# A helical minibinder against an Actinomycetes HEAT repeat protein

A tryptophan at the start of a helix, just past a serine-threonine-glycine loop, was the landmark of this site on a HEAT repeat domain-containing protein from Actinomycetes. An 89-residue minibinder faced it with its second and third helices. All structures and shifts in binding came from computation, not experiment.

Target sequence: MEEWRALVAAEREVAQCRAEVNQLPSRVELLAKALSSSSAWDRSAALDFLHLFPEDVPKLLDLLVDLSLSTGWALPAREAIRAARKEIDPSKFARVALKCLSSGEVEDYLRLADVLAEVEAWEALSAVIGKAAESGDPEIREVSRSFTESHGGMLP

Starting binder: SLSNAEGERRLAGDPELLELYKETAQKVDNNKFTQMKTRQEMAKNEAKLAAGEDVEFHQKRKRFLENELRLLKAMLVRAKERLDEIAAQ

The two are predicted to dock like this:
Amino acid sequence: MEEWRALVAAEREVAQCRAEVNQLPSRVELLAKALSSSSAWDRSAALDFLHLFPEDVPKLLDLLVDLSLSTGWALPAREAIRAARKEIDPSKFARVALKCLSSGEVEDYLRLADVLAEVEAWEALSAVIGKAAESGDPEIREVSRSFTESHGGMLP
Amino acid sequence: SLSNAEGERRLAGDPELLELYKETAQKVDNNKFTQMKTRQEMAKNEAKLAAGEDVEFHQKRKRFLENELRLLKAMLVRAKERLDEIAAQ
């Protein structure tokens, strides 16, 4: 009984803190620092916040897409992006996605293509598929072929 | 393996190794937290599957989360080994 009351009180306190953060004029800068933090607690809190209050997601898209490639962060990053998908300019999304592929690793192509398909960012997915098709790495070209086969009907 | 406090005490005289140790120790703590969050998502996803909700989506998500947990476990083992290596300098 006391443990339950304590849980409810803590949840109310968290909700109040989120409302206060939502009112801060420096909110976007605070969220960017939290997403970039070495603290998993800060990153998790920022991702939870953006899922509930997705207004700032378009302004933080670079950081969120980058996090979507990280082990353990992909799912919460996808959820935040999904929450704001209709507010994200498709051309900007495509540019951000292509920037995240600068390392040229096949795992980045796979994870990014999967993220973009899940959040239905079809213009950005088309751009990633196109870049993958031009790669000198046959494993990356296979990402292009595979996602064209599975999602080609959705692409613009 | 040493507690983080024990490792830090052994390295007090070597600022560069101490900093590397602290950074690696934070990766261990972050990994443990991230595994906890991943297991919570796995439990929520299993409830959706048991309820028959959007089965194809949650089956794909199950495979994704299982792979994430496998990778996190491997990363944790390596990070702990790295802590021991640094402390043995």

Every swap was in the binder, and each mutant was built on and compared with the current lead, the best design up to that point.

## 1. Lys37→Tyr

Lys37, in helix 2, only grazed the target's Ser44 and Asp48. With tyrosine there, the binder was predicted to bind more weakly, and no reliable pose emerged. Losing a positive charge near Asp48, or adding a bulky ring, may have been responsible.

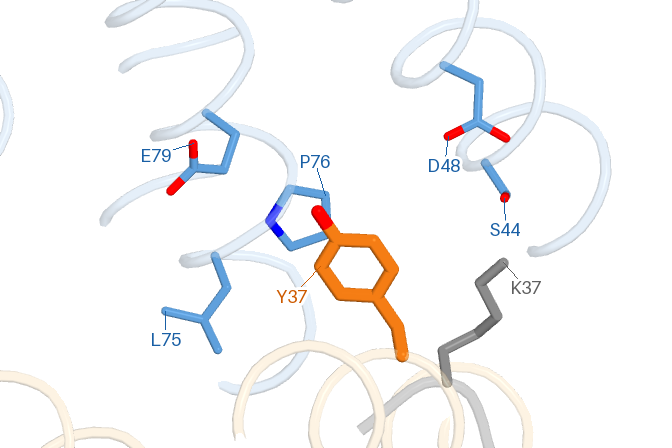
Lys37→Tyr near target Ser44 and Asp48, with the old side chain gray, the new one orange and target residues blue. Here and below, any dashes link polar atoms that lie close in one sampled model; the text counts only contacts that most of the models share.

## 2. Asp29→Glu, Glu41→Arg, Leu72→Gln

In helix 2, Asp29 had no steady contact and Glu41 rested on target Leu75, while Leu72 in helix 3 lay against target Thr71 and Gly72. The combination was predicted to be beneficial and became the current lead.

Arg41 reached target Pro76 as well as Leu75, Glu29 stayed free, and Gln72 made only faint contact. The binder's Thr34 gained target Trp73, while its Leu71 loosened from target Thr71. Arginine may have suited a surface bearing Glu79, though no swap was isolated.

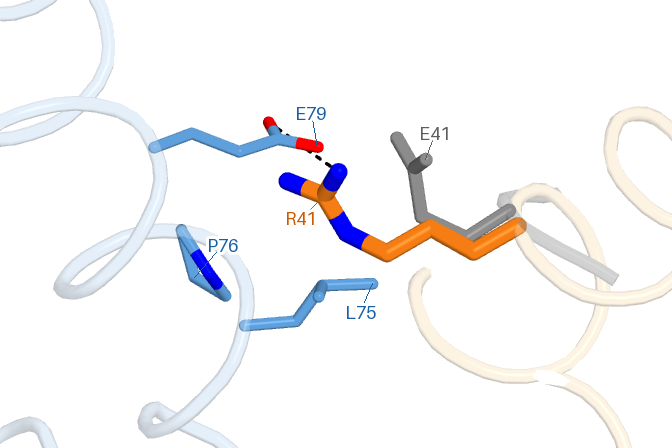
Glu41→Arg beside target Leu75, Pro76 and Glu79.

## 3. Leu71→Lys, Gln72→Leu

Both helix 3 residues brushed target Thr71, with Leu71 also skimming target Arg111 and Gln72 target Gly72. This mutant was predicted to bind more tightly and was carried forward.

Lys71 and the restored Leu72 both packed against target Thr71. Better cover of the threonine plausibly outweighed the lysine's closeness to the like-charged Arg111.

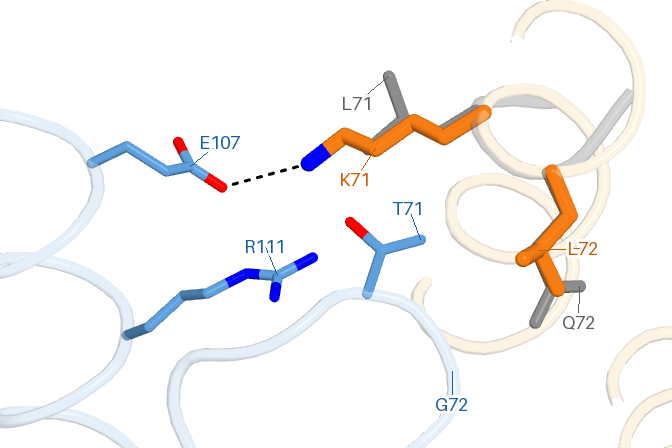
Leu71→Lys and Gln72→Leu near target Thr71, Gly72, Glu107 and Arg111.

## 4. Glu16→Lys

Glu16, in helix 2, had no lasting contact with the target. Reversing its charge was predicted to be neutral, and the current lead stayed. The lysine was also clear of the interface, which probably explained the indifference.

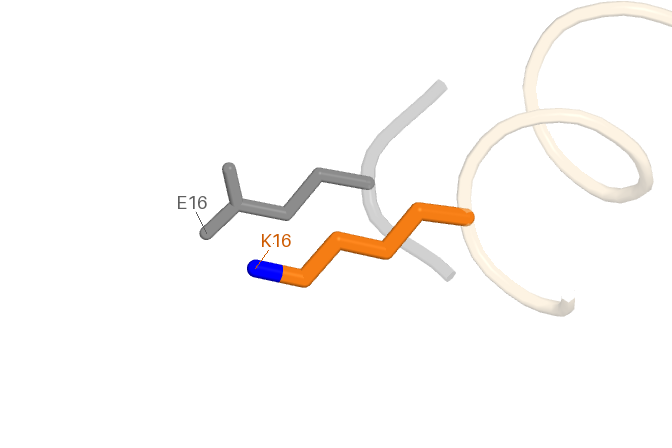
Glu16→Lys, with no target residue close enough to draw.

## 5. Phe57→Tyr, Glu68→Asn

In helix 3, Phe57 had no steady partner at this stage, whereas Glu68 leaned on target Thr71 and hydrogen-bonded to the backbone of Gly72. The pair was predicted to be severely damaging, and the complex could not be modelled with confidence. Asparagine, shorter and uncharged, may have failed to reach the loop, although the tyrosine could have contributed.

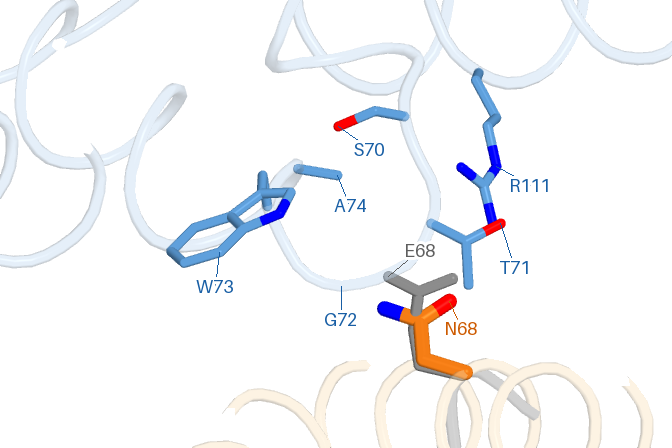
Glu68→Asn laid onto the earlier pose, near target Thr71, Gly72 and Arg111.

## 6. Arg41→Glu, Glu68→Tyr, Leu72→Glu

Arg41 lay on target Pro76, Glu68 held the Thr71–Gly72 loop, and Leu72 touched target Thr71. Together the swaps were predicted to be highly deleterious, leaving no dependable pose. The starting design had docked with Glu41, so suspicion fell more on a ring replacing Glu68 and a charge replacing Leu72.

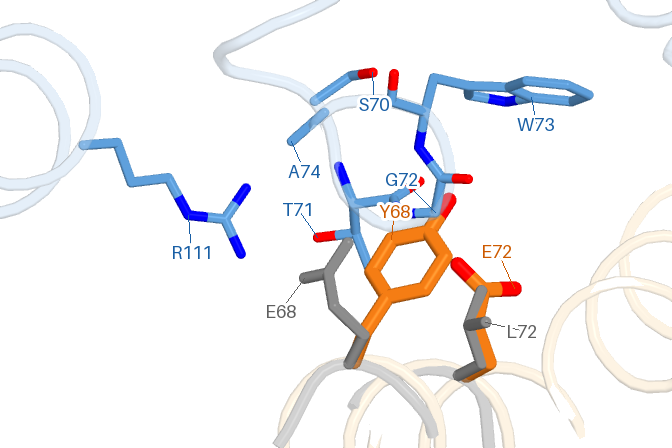
Glu68→Tyr and Leu72→Glu laid onto the earlier pose, near target Thr71, Gly72 and Trp73.

## 7. Arg61→Met

Arg61, in helix 3, lay across target Leu75 and formed a salt bridge with Glu79. The methionine mutant was predicted to bind far more weakly, and its placement was uncertain. Methionine keeps a long, greasy chain but cannot pair with a carboxylate, so this lone swap suggested that the charged tip mattered.

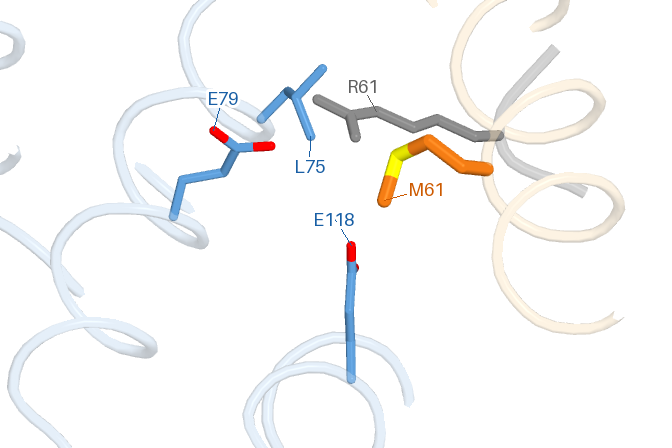
Arg61→Met beside target Leu75, Glu79 and Glu118.

## 8. Arg61→His, Glu68→Ile, Met75→Asn

Arg61 paired with target Glu79, Glu68 bonded to the backbone of target Gly72, and Met75, further along helix 3, rested on target Thr71. Much weaker binding was predicted, with no settled pose. Histidine is short and mostly uncharged, and isoleucine has no hydrogen-bonding side chain, so both polar links were probably lost. The asparagine's share was unknown.

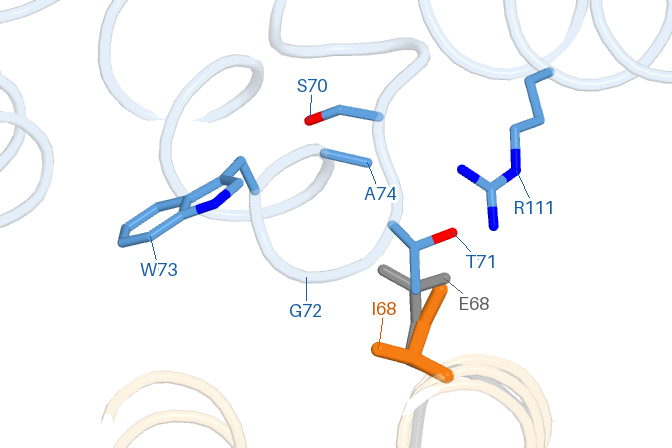
Glu68→Ile laid onto the earlier pose, near target Thr71, Gly72 and Arg111.

## 9. Thr34→Leu

Thr34, in helix 2, sat against target Gly72 and Trp73. Leucine was predicted to be advantageous, and this mutant took over as the current lead.

Leu34 kept the same partners, and the binder's Gln26 settled against target Ser38. A larger nonpolar side chain probably fitted better over the tryptophan and the space that glycine leaves open.

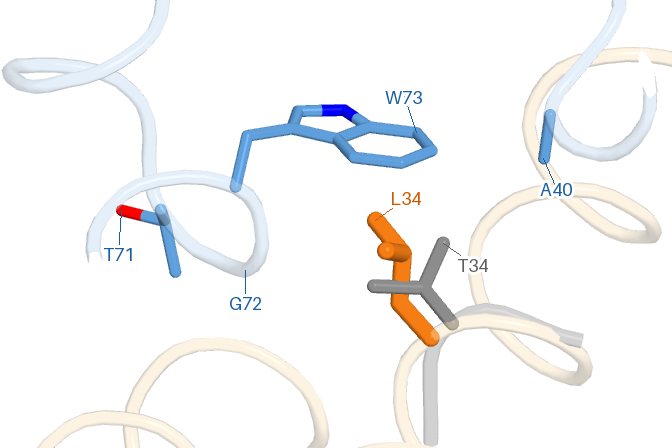
Thr34→Leu beside target Gly72 and Trp73.

## 10. Asn30→Asp, Arg41→Lys, Lys71→Leu

Asn30, in helix 2, touched target Ala40 and hydrogen-bonded to the backbone of Ser38 and Ala40. Arg41 rested on target Pro76, and Lys71 on target Thr71 near Arg111. The mutant was predicted to bind much more weakly and could not be placed reliably. Aspartate lacks the amide that donates a hydrogen bond to a backbone carbonyl, making it a plausible but unproven cause.

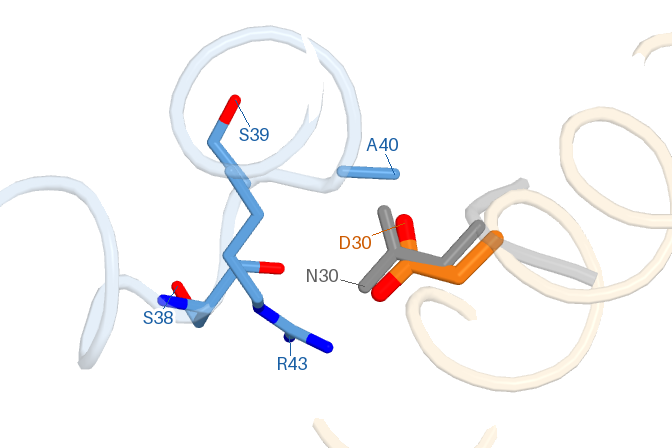
Asn30→Asp near target Ser38, Ser39, Ala40 and Arg43.

## 11. Ala74→Lys, Ala79→Val

Neither of these helix 3 alanines engaged the target. The swaps were predicted to be tolerated, with no clear gain, and were not kept. The new side chains also found no partner, and the binder's Gln26 slipped off target Ser38 at no apparent cost.

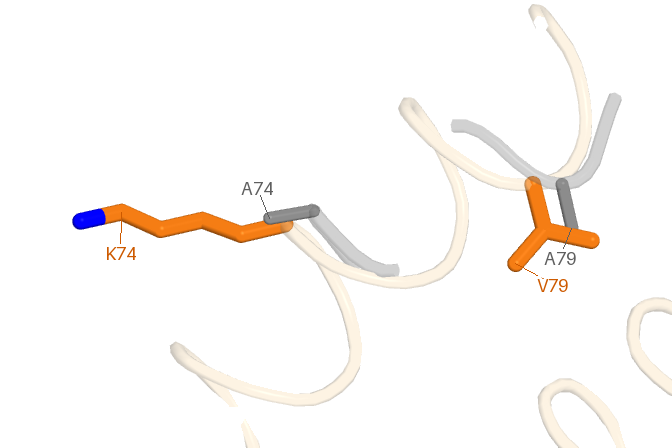
Ala74→Lys and Ala79→Val, with no target residue within drawing range.

## 12. Leu72→Gln, Met75→Asn

The binder's Leu72 and Met75 both covered target Thr71. Making them polar was predicted to be strongly deleterious, and no convincing complex was obtained. Gln72 had been accommodated in mutant 2, so the likelier cause was losing Met75, or both nonpolar contacts at once.

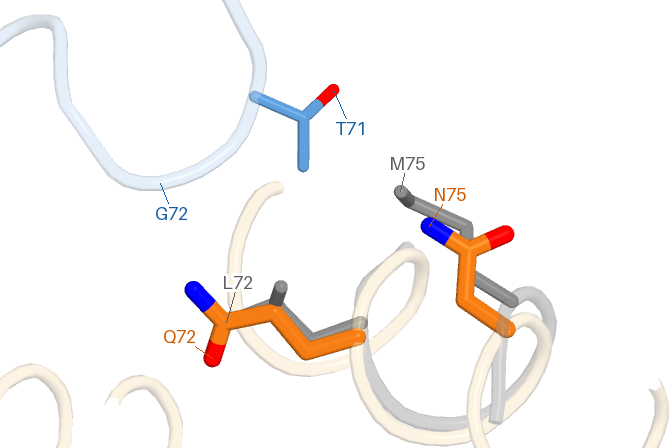
Leu72→Gln and Met75→Asn beside target Thr71 and Gly72.

## 13. Phe33→Tyr, Glu68→Leu

Phe33, in helix 2, nestled against target Ala40, Trp41 and Ser44, while Glu68 gripped the Thr71–Gly72 loop. This pair was predicted to be very damaging, and the binding mode became unclear. Leucine could not keep the bond to Gly72, and the tyrosine hydroxyl may have crowded a snug patch.

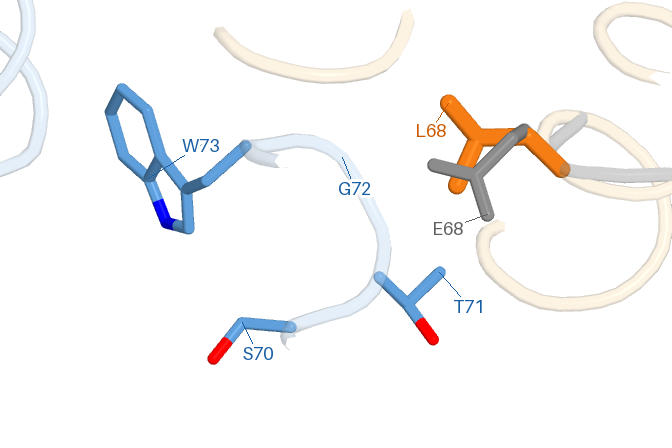
Glu68→Leu laid onto the earlier pose, near target Thr71, Gly72 and Trp73.

## 14. Gln26→Leu, Arg41→Phe, Phe64→Gln

Gln26 in helix 2 touched target Ser38, Arg41 touched Pro76, and Phe64 in helix 3 touched target Ala74. The mutant was predicted to bind more weakly, so the current lead stood.

Leu26 scarcely reached Ser38, Phe41 kept Pro76, and Gln64 traded its packing for a hydrogen bond to target Asp114. The binder's Phe57 gained target Glu118, but Glu68 lost its packing on target Thr71, and Arg61 came near the like-charged target Arg78. The new hydrogen bond apparently did not repay these losses.

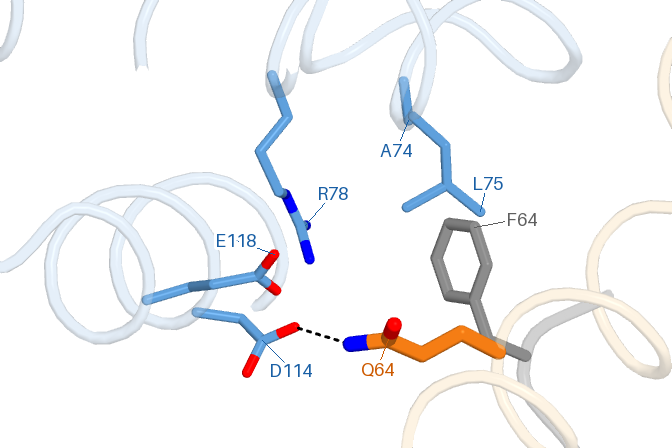
Phe64→Gln among target Ala74, Leu75, Arg78 and Asp114.

## 15. Leu65→Glu, Arg78→Lys

In helix 3, Leu65 lightly brushed target Leu75, and the binder's Arg78 had no steady contact. Tighter binding was predicted, and the mutant became the current lead.

Glu65 packed against target Leu75, presumably through its methylene groups. Lys78 stayed free, and Gln26 lost target Ser38. These small shifts did not clearly explain the gain.

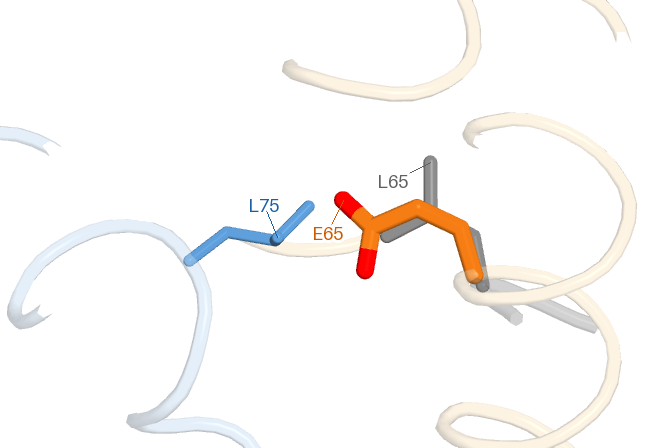
Leu65→Glu beside target Leu75.

## 16. Phe33→Leu, Glu65→Gln, Leu72→Ile

Phe33 lay against target Ala40, Trp41 and Ser44, Glu65 against Leu75, and Leu72 against Thr71. These conservative swaps were predicted to be severely deleterious, giving no trustworthy pose. Losing the aromatic ring beside Trp41 was a reasonable suspect, though the other swaps could not be excluded.

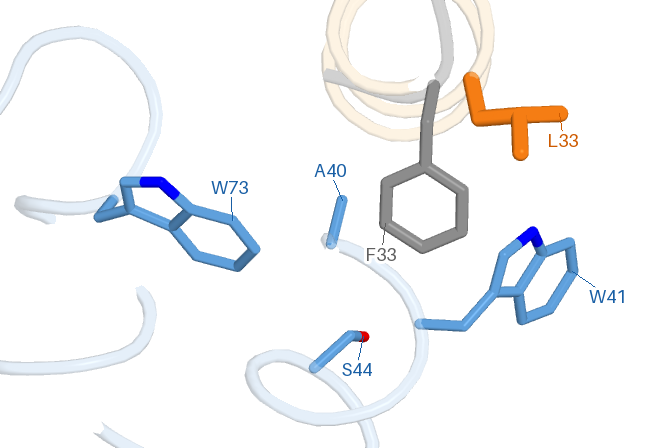
Phe33→Leu laid onto the earlier pose, near target Ala40, Trp41, Ser44 and Trp73.

## The final design

Mutant 15 was the best overall, with a confidently modelled interface, and was predicted to bind far more tightly than the start. It carried Asp29→Glu, Thr34→Leu, Glu41→Arg, Leu65→Glu, Leu71→Lys and Arg78→Lys.

Final binder: SLSNAEGERRLAGDPELLELYKETAQKVENNKFLQMKTRQRMAKNEAKLAAGEDVEFHQKRKRFEENELRKLKAMLVKAKERLDEIAAQ

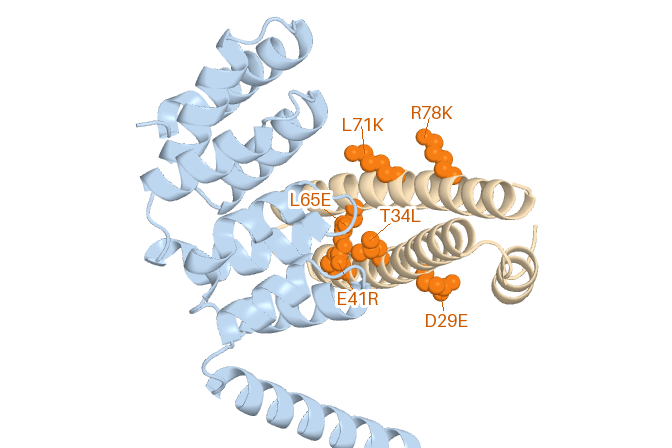
The final complex, with the target pale blue, the binder pale orange and side chains that differ from the start as orange spheres.

## What this target wants

In binder helix 2, the predictions favored an amide at position 30 for the target's Ser38 and Ala40 backbone, phenylalanine at 33 against Trp41, leucine at 34 over Gly72 and Trp73, and arginine at 41 on Pro76.

In helix 3, they favored Arg61, which finally bridged target Glu79 and Glu118, and Glu68, which bonded to the Gly72 backbone and paired with Arg111. The binder's Lys60 and Lys71 met target Asp114 and Glu107. Its Phe64 and Glu65 covered target Leu75, while the carbon chains of Lys71, Leu72 and Met75 surrounded target Thr71.

Only the preferences for Lys37, Leu34 and Arg61 rested on single swaps at the interface, and the rest were inferred from grouped swaps or modelled contacts. The predictions argued against tyrosine at 37, removing the charge at 61, replacing Phe33 or Glu68, and making both 72 and 75 polar. Swaps at binder positions 16, 74 and 79, clear of the target, offered no predicted gain.